# Mutating a nanobody against competence protein ComK

The target was competence protein ComK from the Terrabacteria group, possibly just one domain of it.

Target sequence: MNHLTTTNLLYIQTEISDKLSTKWQYKQYDISLPISINNTLDYMLELHQKTLPLQKKIAKRLLHINKKIPIYVCDQLILFPLKHRRSPIQYYINAYHITGIQTKNNGTLIMFSNATHLLVDEPYHAILKKWQESLLLCHLITQSYSSY

Starting nanobody sequence: EVQLVESGGGLVQPGGSLRLSCAASGFTFDRDDMYWVRQAPGKGLEWVATINKNGSEKYYVDSVKGRFTISRDNAKKSLYLQMNSLRAEDTAVYYCARFGLYIDYSDGTFKYKDYRGQGTLVTVSS

A model of the two together, with the target as the first chain:
């Protein structure tokens, strides 16, 4: 039986292929599994004894937002959603591993700690906002757990 | 243990119809996306259709769109493939398939395995 971890996970995305799949992108490799992106997220949350409805509710309350809700999974895995405008590609991007963002052409280049890049068709300020929201969410959640 | 048992294959003339069934056991059926793959004689496996866990999303390879319909009955733990307007190139062994993802809480990892049944033969011939 094969093994997979969320350690060093940079993002997940829908895979345009012959079957419903999700790509898991890591620092030096990727893997595609025939599981939908929403079901993939549910499994990641279940590993940490969480559910998507609860994590959305928490994030909406703490960040005062109601769209494109960042999801806190664990300290090194804070996933914000992104949808490609010109295709059915959907992303959940791990804000923990973003080291920078840069305007490029009509979109934004997202840079990760291993120098891997992801070009998305959302504007710079939209990505910056989601990155900031994701980091703030992580801070607010971990501050409430750190009391002793 | 995971078991997938396909049935409903047979010999049919071009333009005809068949309905394939898959009986599933040994896992929480309504948790998993399910799919059909096929293998034509002397060829590799080809993905045919996928249905998500609650049946709200269905996807097909282009060569079968409009002719095949995937469905599921979660109460009966069954997956189906309705095949209409069959063509000679549809001749293959058809497999019901499931991708299993399991949580190992002791080390915080996922384990995974791809599962398929024994297959059911569909022959489209004059």

The site combined the target's N-terminal loop (M1 to T5), strand and loop residues between I16 and S36, and a helical surface from N39 to L47. Numbering runs sequentially along each chain, without an antibody scheme. All structures and verdicts on binding came from prediction, not measurement.

The binder's third recognition loop, CDR3, supplied most of the nonpolar contact, and its F110 and Y112 formed backbone hydrogen bonds with target L4 and N2. From CDR1 and CDR2, R31 and K53 made salt bridges to target E46 and D42. Each trial mutated the incumbent, meaning the best design so far, and was judged against it.

## Trial 1: D104M

The binder bearing D104M was predicted to stick to the target far worse than the incumbent. D104, in CDR3, had only grazed target L47, yet the methionine variant could not be placed reliably and was dropped. The contacts did not explain this, though aspartate may have helped shape the loop.

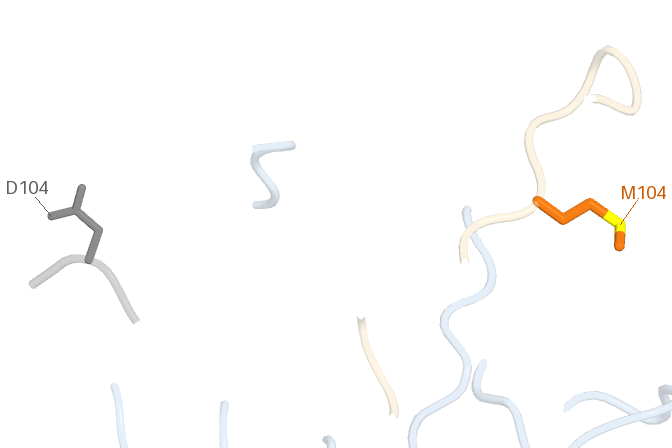
D104M is laid onto the earlier design's pose, with the old side chain gray and the new orange; target residues, blue in close-ups, are too distant to appear. The close-ups each come from a single predicted structure, whose polar contacts are dashed; a bond that most other predictions lack is treated as absent in the text.

## Trial 2: F110W and Y112H

Following F110W and Y112H, the complex showed severely impaired predicted binding. In CDR3, F110 had nestled among target L4, W24, Y43, M44 and L47, while Y112 lay against target N2, L4 and L33. The variant had no dependable placement and was discarded. Tryptophan may have been too bulky, or histidine too polar, for these largely hydrophobic surroundings.

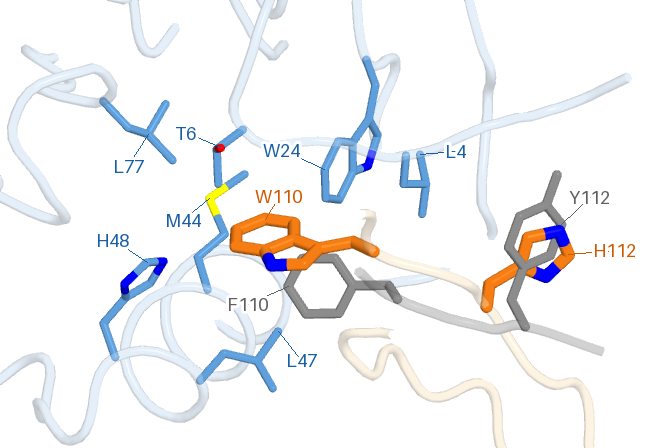
F110W and Y112H appear with target residues including L4, W24, M44 and L47.

## Trial 3: D33N

This binder, carrying D33N, was predicted to roughly match the incumbent and was not adopted. D33 in CDR1 had hydrogen-bonded to the backbone of target S36, whereas neutral asparagine only brushed target L20. Binder R31 also lost its contacts, but CDR2 gained some with target D18, K19 and L20, perhaps compensating.

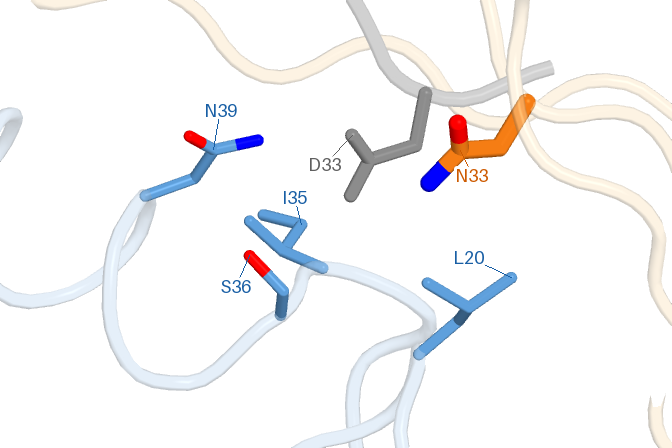
D33N appears with target L20, I35, S36 and N39.

## Trial 4: Y35H

The binder bearing Y35H was predicted to hold the target less well than the incumbent, which stayed. Y35 in CDR1 had rested against target P34, which the smaller histidine scarcely reached. Binder framework residue W47 also lost target D18 and K19, suggesting a looser fit across this patch.

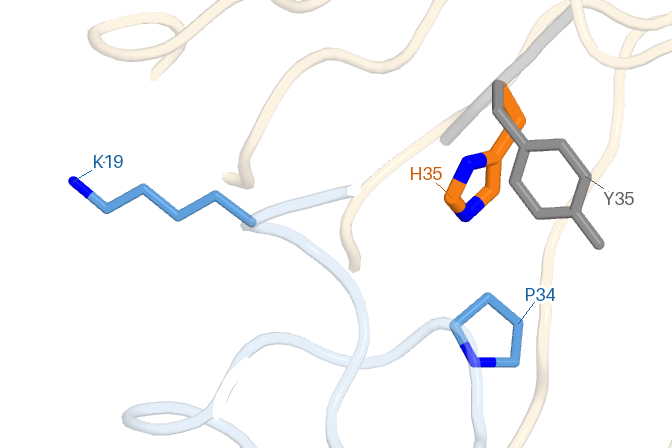
Y35H appears with target K19 and P34.

## Trial 5: T50Y and T109H

After T50Y and T109H, predicted binding fell sharply, and neither was kept. In CDR2, tyrosine preserved threonine's contact with target L20, reached I35 and hydrogen-bonded to the backbone of S36. CDR3 position 109 skimmed target H3, L4 and T5 before and after. Binder R31 and L101 lost contact with target Y43 and I35, respectively, so added bulk may have disturbed the fit elsewhere.

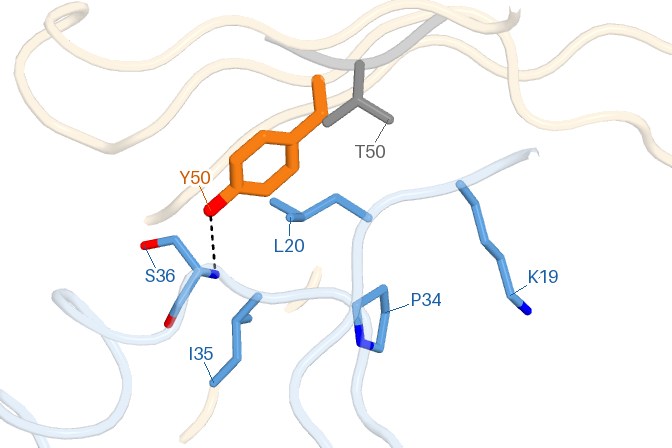
T50Y appears with target K19, L20, P34, I35 and S36.

## Trial 6: K53H and F110L

The variant carrying K53H and F110L was predicted to underperform the incumbent and was set aside. Histidine lost K53's hydrogen bond to target N39 and salt bridge to D42, as might be expected of a shorter, mostly neutral side chain. Binder L110 kept the backbone bond to target L4 but lost W24 and M44. Either mutation could have contributed.

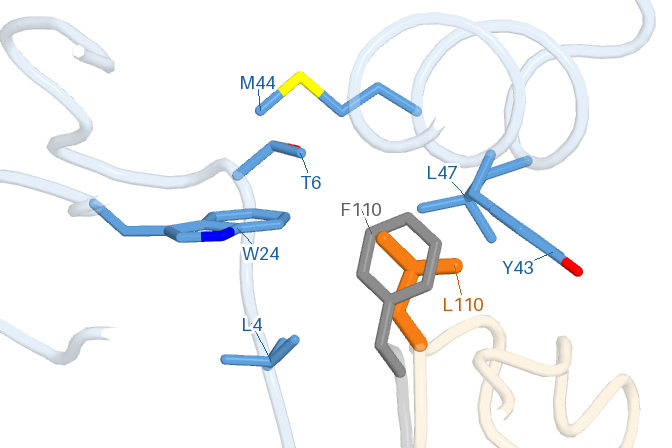
F110L appears with target L4, T6, W24, Y43, M44 and L47.

## Trial 7: D104F and K111L

The binder bearing D104F and K111L was predicted to attach far more weakly than the incumbent. These CDR3 positions had touched target L47 faintly and H3 more closely, respectively. The variant's placement was uncertain, and it was rejected. Exchanging charged side chains for hydrophobic ones may have unsettled the loop, consistent with D104M.

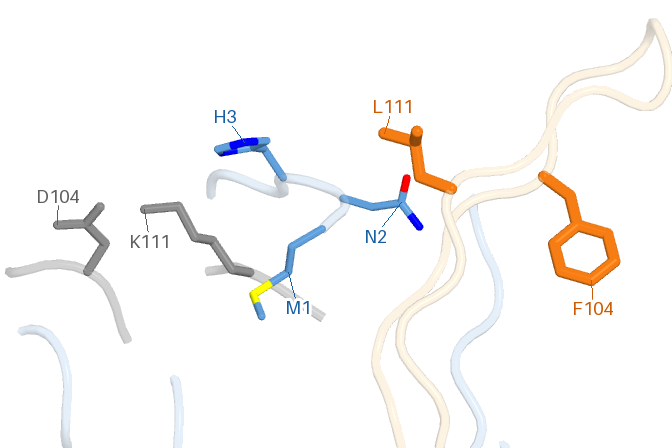
D104F and K111L are laid onto the earlier design's pose beside target M1, N2 and H3.

## Trial 8: F99L

Following F99L, the complex showed improved predicted binding, and this design became the incumbent. Both side chains at this CDR3 position lay against target L33, P34 and I35, so the contacts alone did not explain the gain. A smaller, branched hydrophobe may have fitted this nonpolar stretch more comfortably than a flat ring.

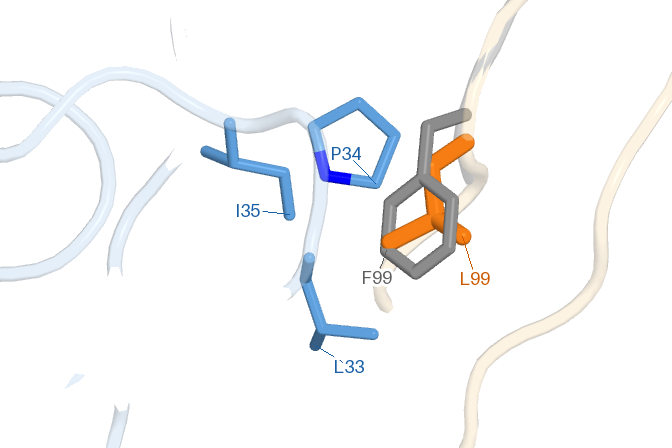
F99L appears with target L33, P34 and I35.

## Trial 9: D33N and Y112F

This binder, carrying D33N and Y112F, fell far short of the incumbent in predicted binding. Binder D33 had hydrogen-bonded to target S36, and Y112 had met target N2, L4, I31 and L33. No trustworthy arrangement emerged, and the pair was dropped. D33N alone had changed little, casting suspicion on the lost tyrosine hydroxyl, although that earlier trial lacked F99L.

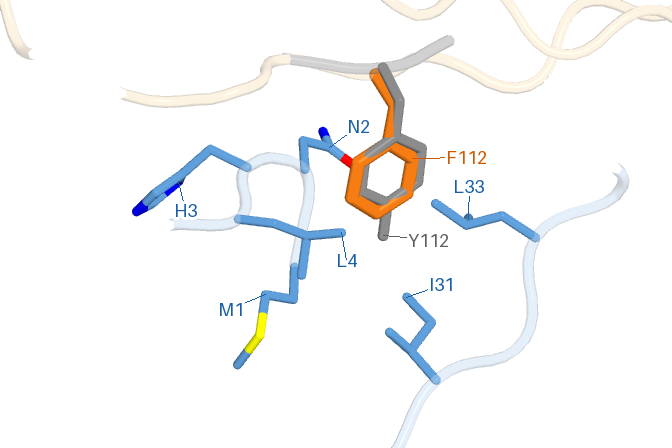
Y112F appears with target M1, N2, H3, L4, I31 and L33.

## Trial 10: I103P and F110L

The binder bearing I103P and F110L was predicted to stick better than the incumbent, and both mutations were carried forward. In CDR3, proline retained isoleucine's contacts with target E46 and L47, while nearby Y105 gained a hydrogen bond to the backbone of target E46. Binder L110 kept its backbone bond to target L4 and its contacts with W24, Y43 and L47, but no longer pressed against L4 or M44.

Proline restricts the backbone and may have steadied the loop. Neither mutation was tried alone, however, and F110L had also appeared in an unfavorable pair.

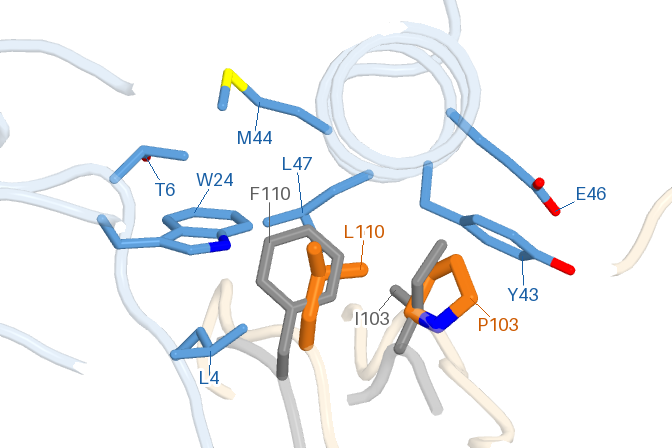
I103P and F110L appear with target residues including L4, W24, Y43, E46 and L47.

## Trial 11: N52T and N54D

After N52T and N54D, predicted binding improved, and both joined the incumbent. In CDR2, position 52 traded a glancing contact with target L20 for one with S36, while position 54 had no consistent partner before or after. Binder Y112 lost target I31. These changes did not explain the gain, which may have come indirectly from loop shape or charge.

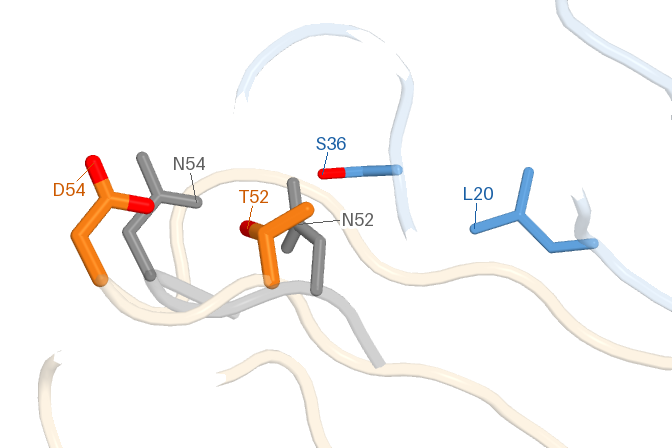
N52T and N54D appear with target L20 and S36.

## Trial 12: Y35R and L99W

The variant carrying Y35R and L99W was predicted to trail the incumbent by a wide margin and was discarded. Binder R35 hydrogen-bonded to the backbone of target P34, where tyrosine had leaned on that residue. Binder W99 kept target P34 but lost L33 and I35, and binder D33 lost its bonds to target S36. Tryptophan may have been too large for the space leucine occupied.

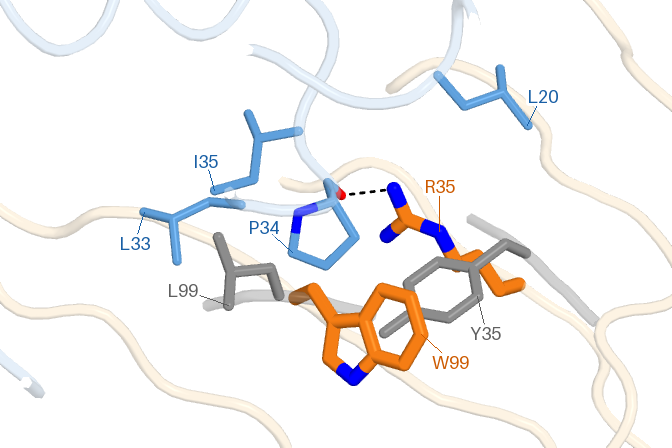
Y35R and L99W appear with target L20, L33, P34 and I35.

## Trial 13: Y35N and Y59I

The binder bearing Y35N and Y59I was predicted to grip far less well than the incumbent, which remained. Binder N35 lost target P34, and I59 in CDR2 kept target L20 but lost I16. Binder R31 and D33 also lost hydrogen bonds. The shorter side chains may have left gaps that the tyrosines had filled.

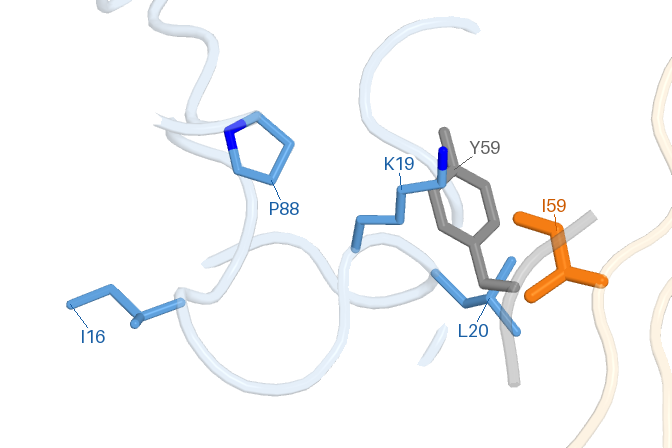
Y59I appears with target I16, K19, L20 and P88.

## Trial 14: D33T and D104E

Following D33T and D104E, computed binding deteriorated greatly, and neither was retained. Binder D33 had engaged target S36 and N39, while D104 lay at the fringe of target L47. The variant could not be positioned with confidence. Glutamate preserved the charge at 104, so its extra length, the change at 33, or both may have mattered.

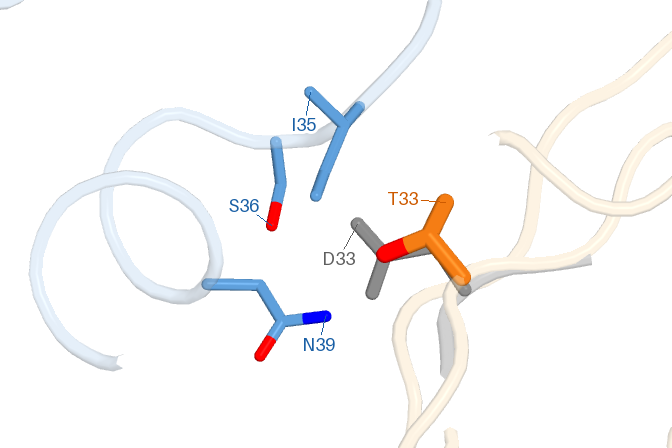
D33T is laid onto the earlier design's pose beside target I35, S36 and N39.

## Trial 15: Y112S

This binder, carrying Y112S, was predicted to bind far worse than the incumbent and was rejected. Binder Y112 had lain against target N2, H3, L4 and L33. Serine sustained none of these contacts, even losing the backbone bond to N2, and the binder shifted on the target. The large ring probably helped hold the backbone where it could pair with the target.

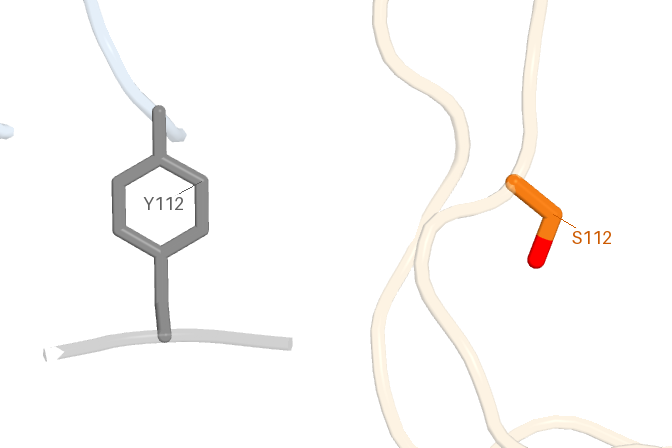
Y112S appears with the old binder laid onto the new pose and no target residue near enough to draw.

## Trial 16: Y35F and P103L

The binder bearing Y35F and P103L was predicted to stick much more poorly than the incumbent and was dropped. Binder position 35 still met target P34, and 103 still met target E46 and L47, so the contacts offered no explanation. Losing proline's rigidity or tyrosine's hydroxyl might have been responsible.

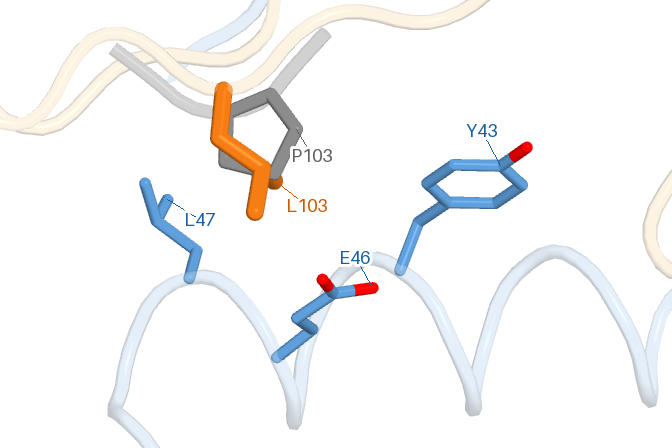
P103L appears with target Y43, E46 and L47.

## Trial 17: L99D and P103I

After L99D and P103I, the complex showed much weaker predicted binding, and the incumbent stood. Binder D99 kept target P34 but lost L33 and I35, plausibly because a charge suited that hydrophobic patch poorly. Restoring isoleucine at 103 preserved its contacts, but binder Y105 lost its hold on target E46 and L47. The effects of the mutations could not be separated.

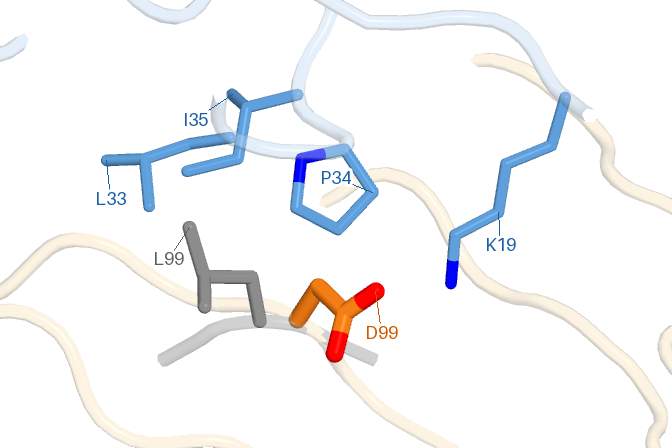
L99D appears with target K19, L33, P34 and I35.

## Trial 18: Y35R

The variant carrying Y35R was about level with the incumbent in predicted binding and did not replace it. Arginine rested against target P34 as tyrosine had, perhaps supplying the reach that histidine and asparagine lacked. This pointed to L99W, alone or in combination with Y35R, as the source of the loss in trial 12.

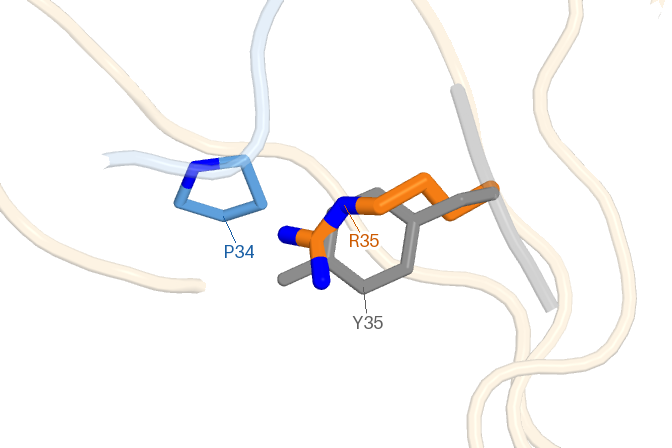
Y35R appears with target P34.

## The final design

The best design came from trial 11 and carried N52T, N54D, F99L, I103P and F110L. It was predicted to bind far better than the start, with a confidently modelled interface.

Final sequence: EVQLVESGGGLVQPGGSLRLSCAASGFTFDRDDMYWVRQAPGKGLEWVATITKDGSEKYYVDSVKGRFTISRDNAKKSLYLQMNSLRAEDTAVYYCARLGLYPDYSDGTLKYKDYRGQGTLVTVSS

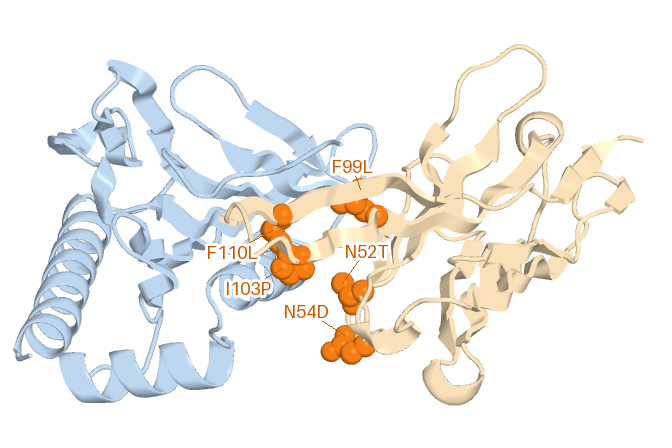
The whole final complex has the target pale blue, the binder pale orange and the side chains changed from the start as orange spheres.

## What this target wants from a binder

The predictions favored a CDR3 with well-fitted hydrophobic side chains: leucine at 99 against target L33 to I35, proline at 103 together with leucine at 110 against the helical surface, and tyrosine at 112 beside the target's N-terminus.

Around that core, the favored design kept binder R31 and K53 opposite acidic target residues, D33 bonded to target S36, and Y59 against target I16 and L20. Binder position 35 appeared to need enough reach to meet target P34, with tyrosine or arginine serving. Binder T52 and D54 were favored as a pair.

The predictions argued against serine at binder position 112, histidine at 35 and, on evidence from paired mutations, tryptophan or aspartate at 99. They also favored leaving D104 alone: despite its slight contact with the target, every variant that replaced it was predicted to bind far worse.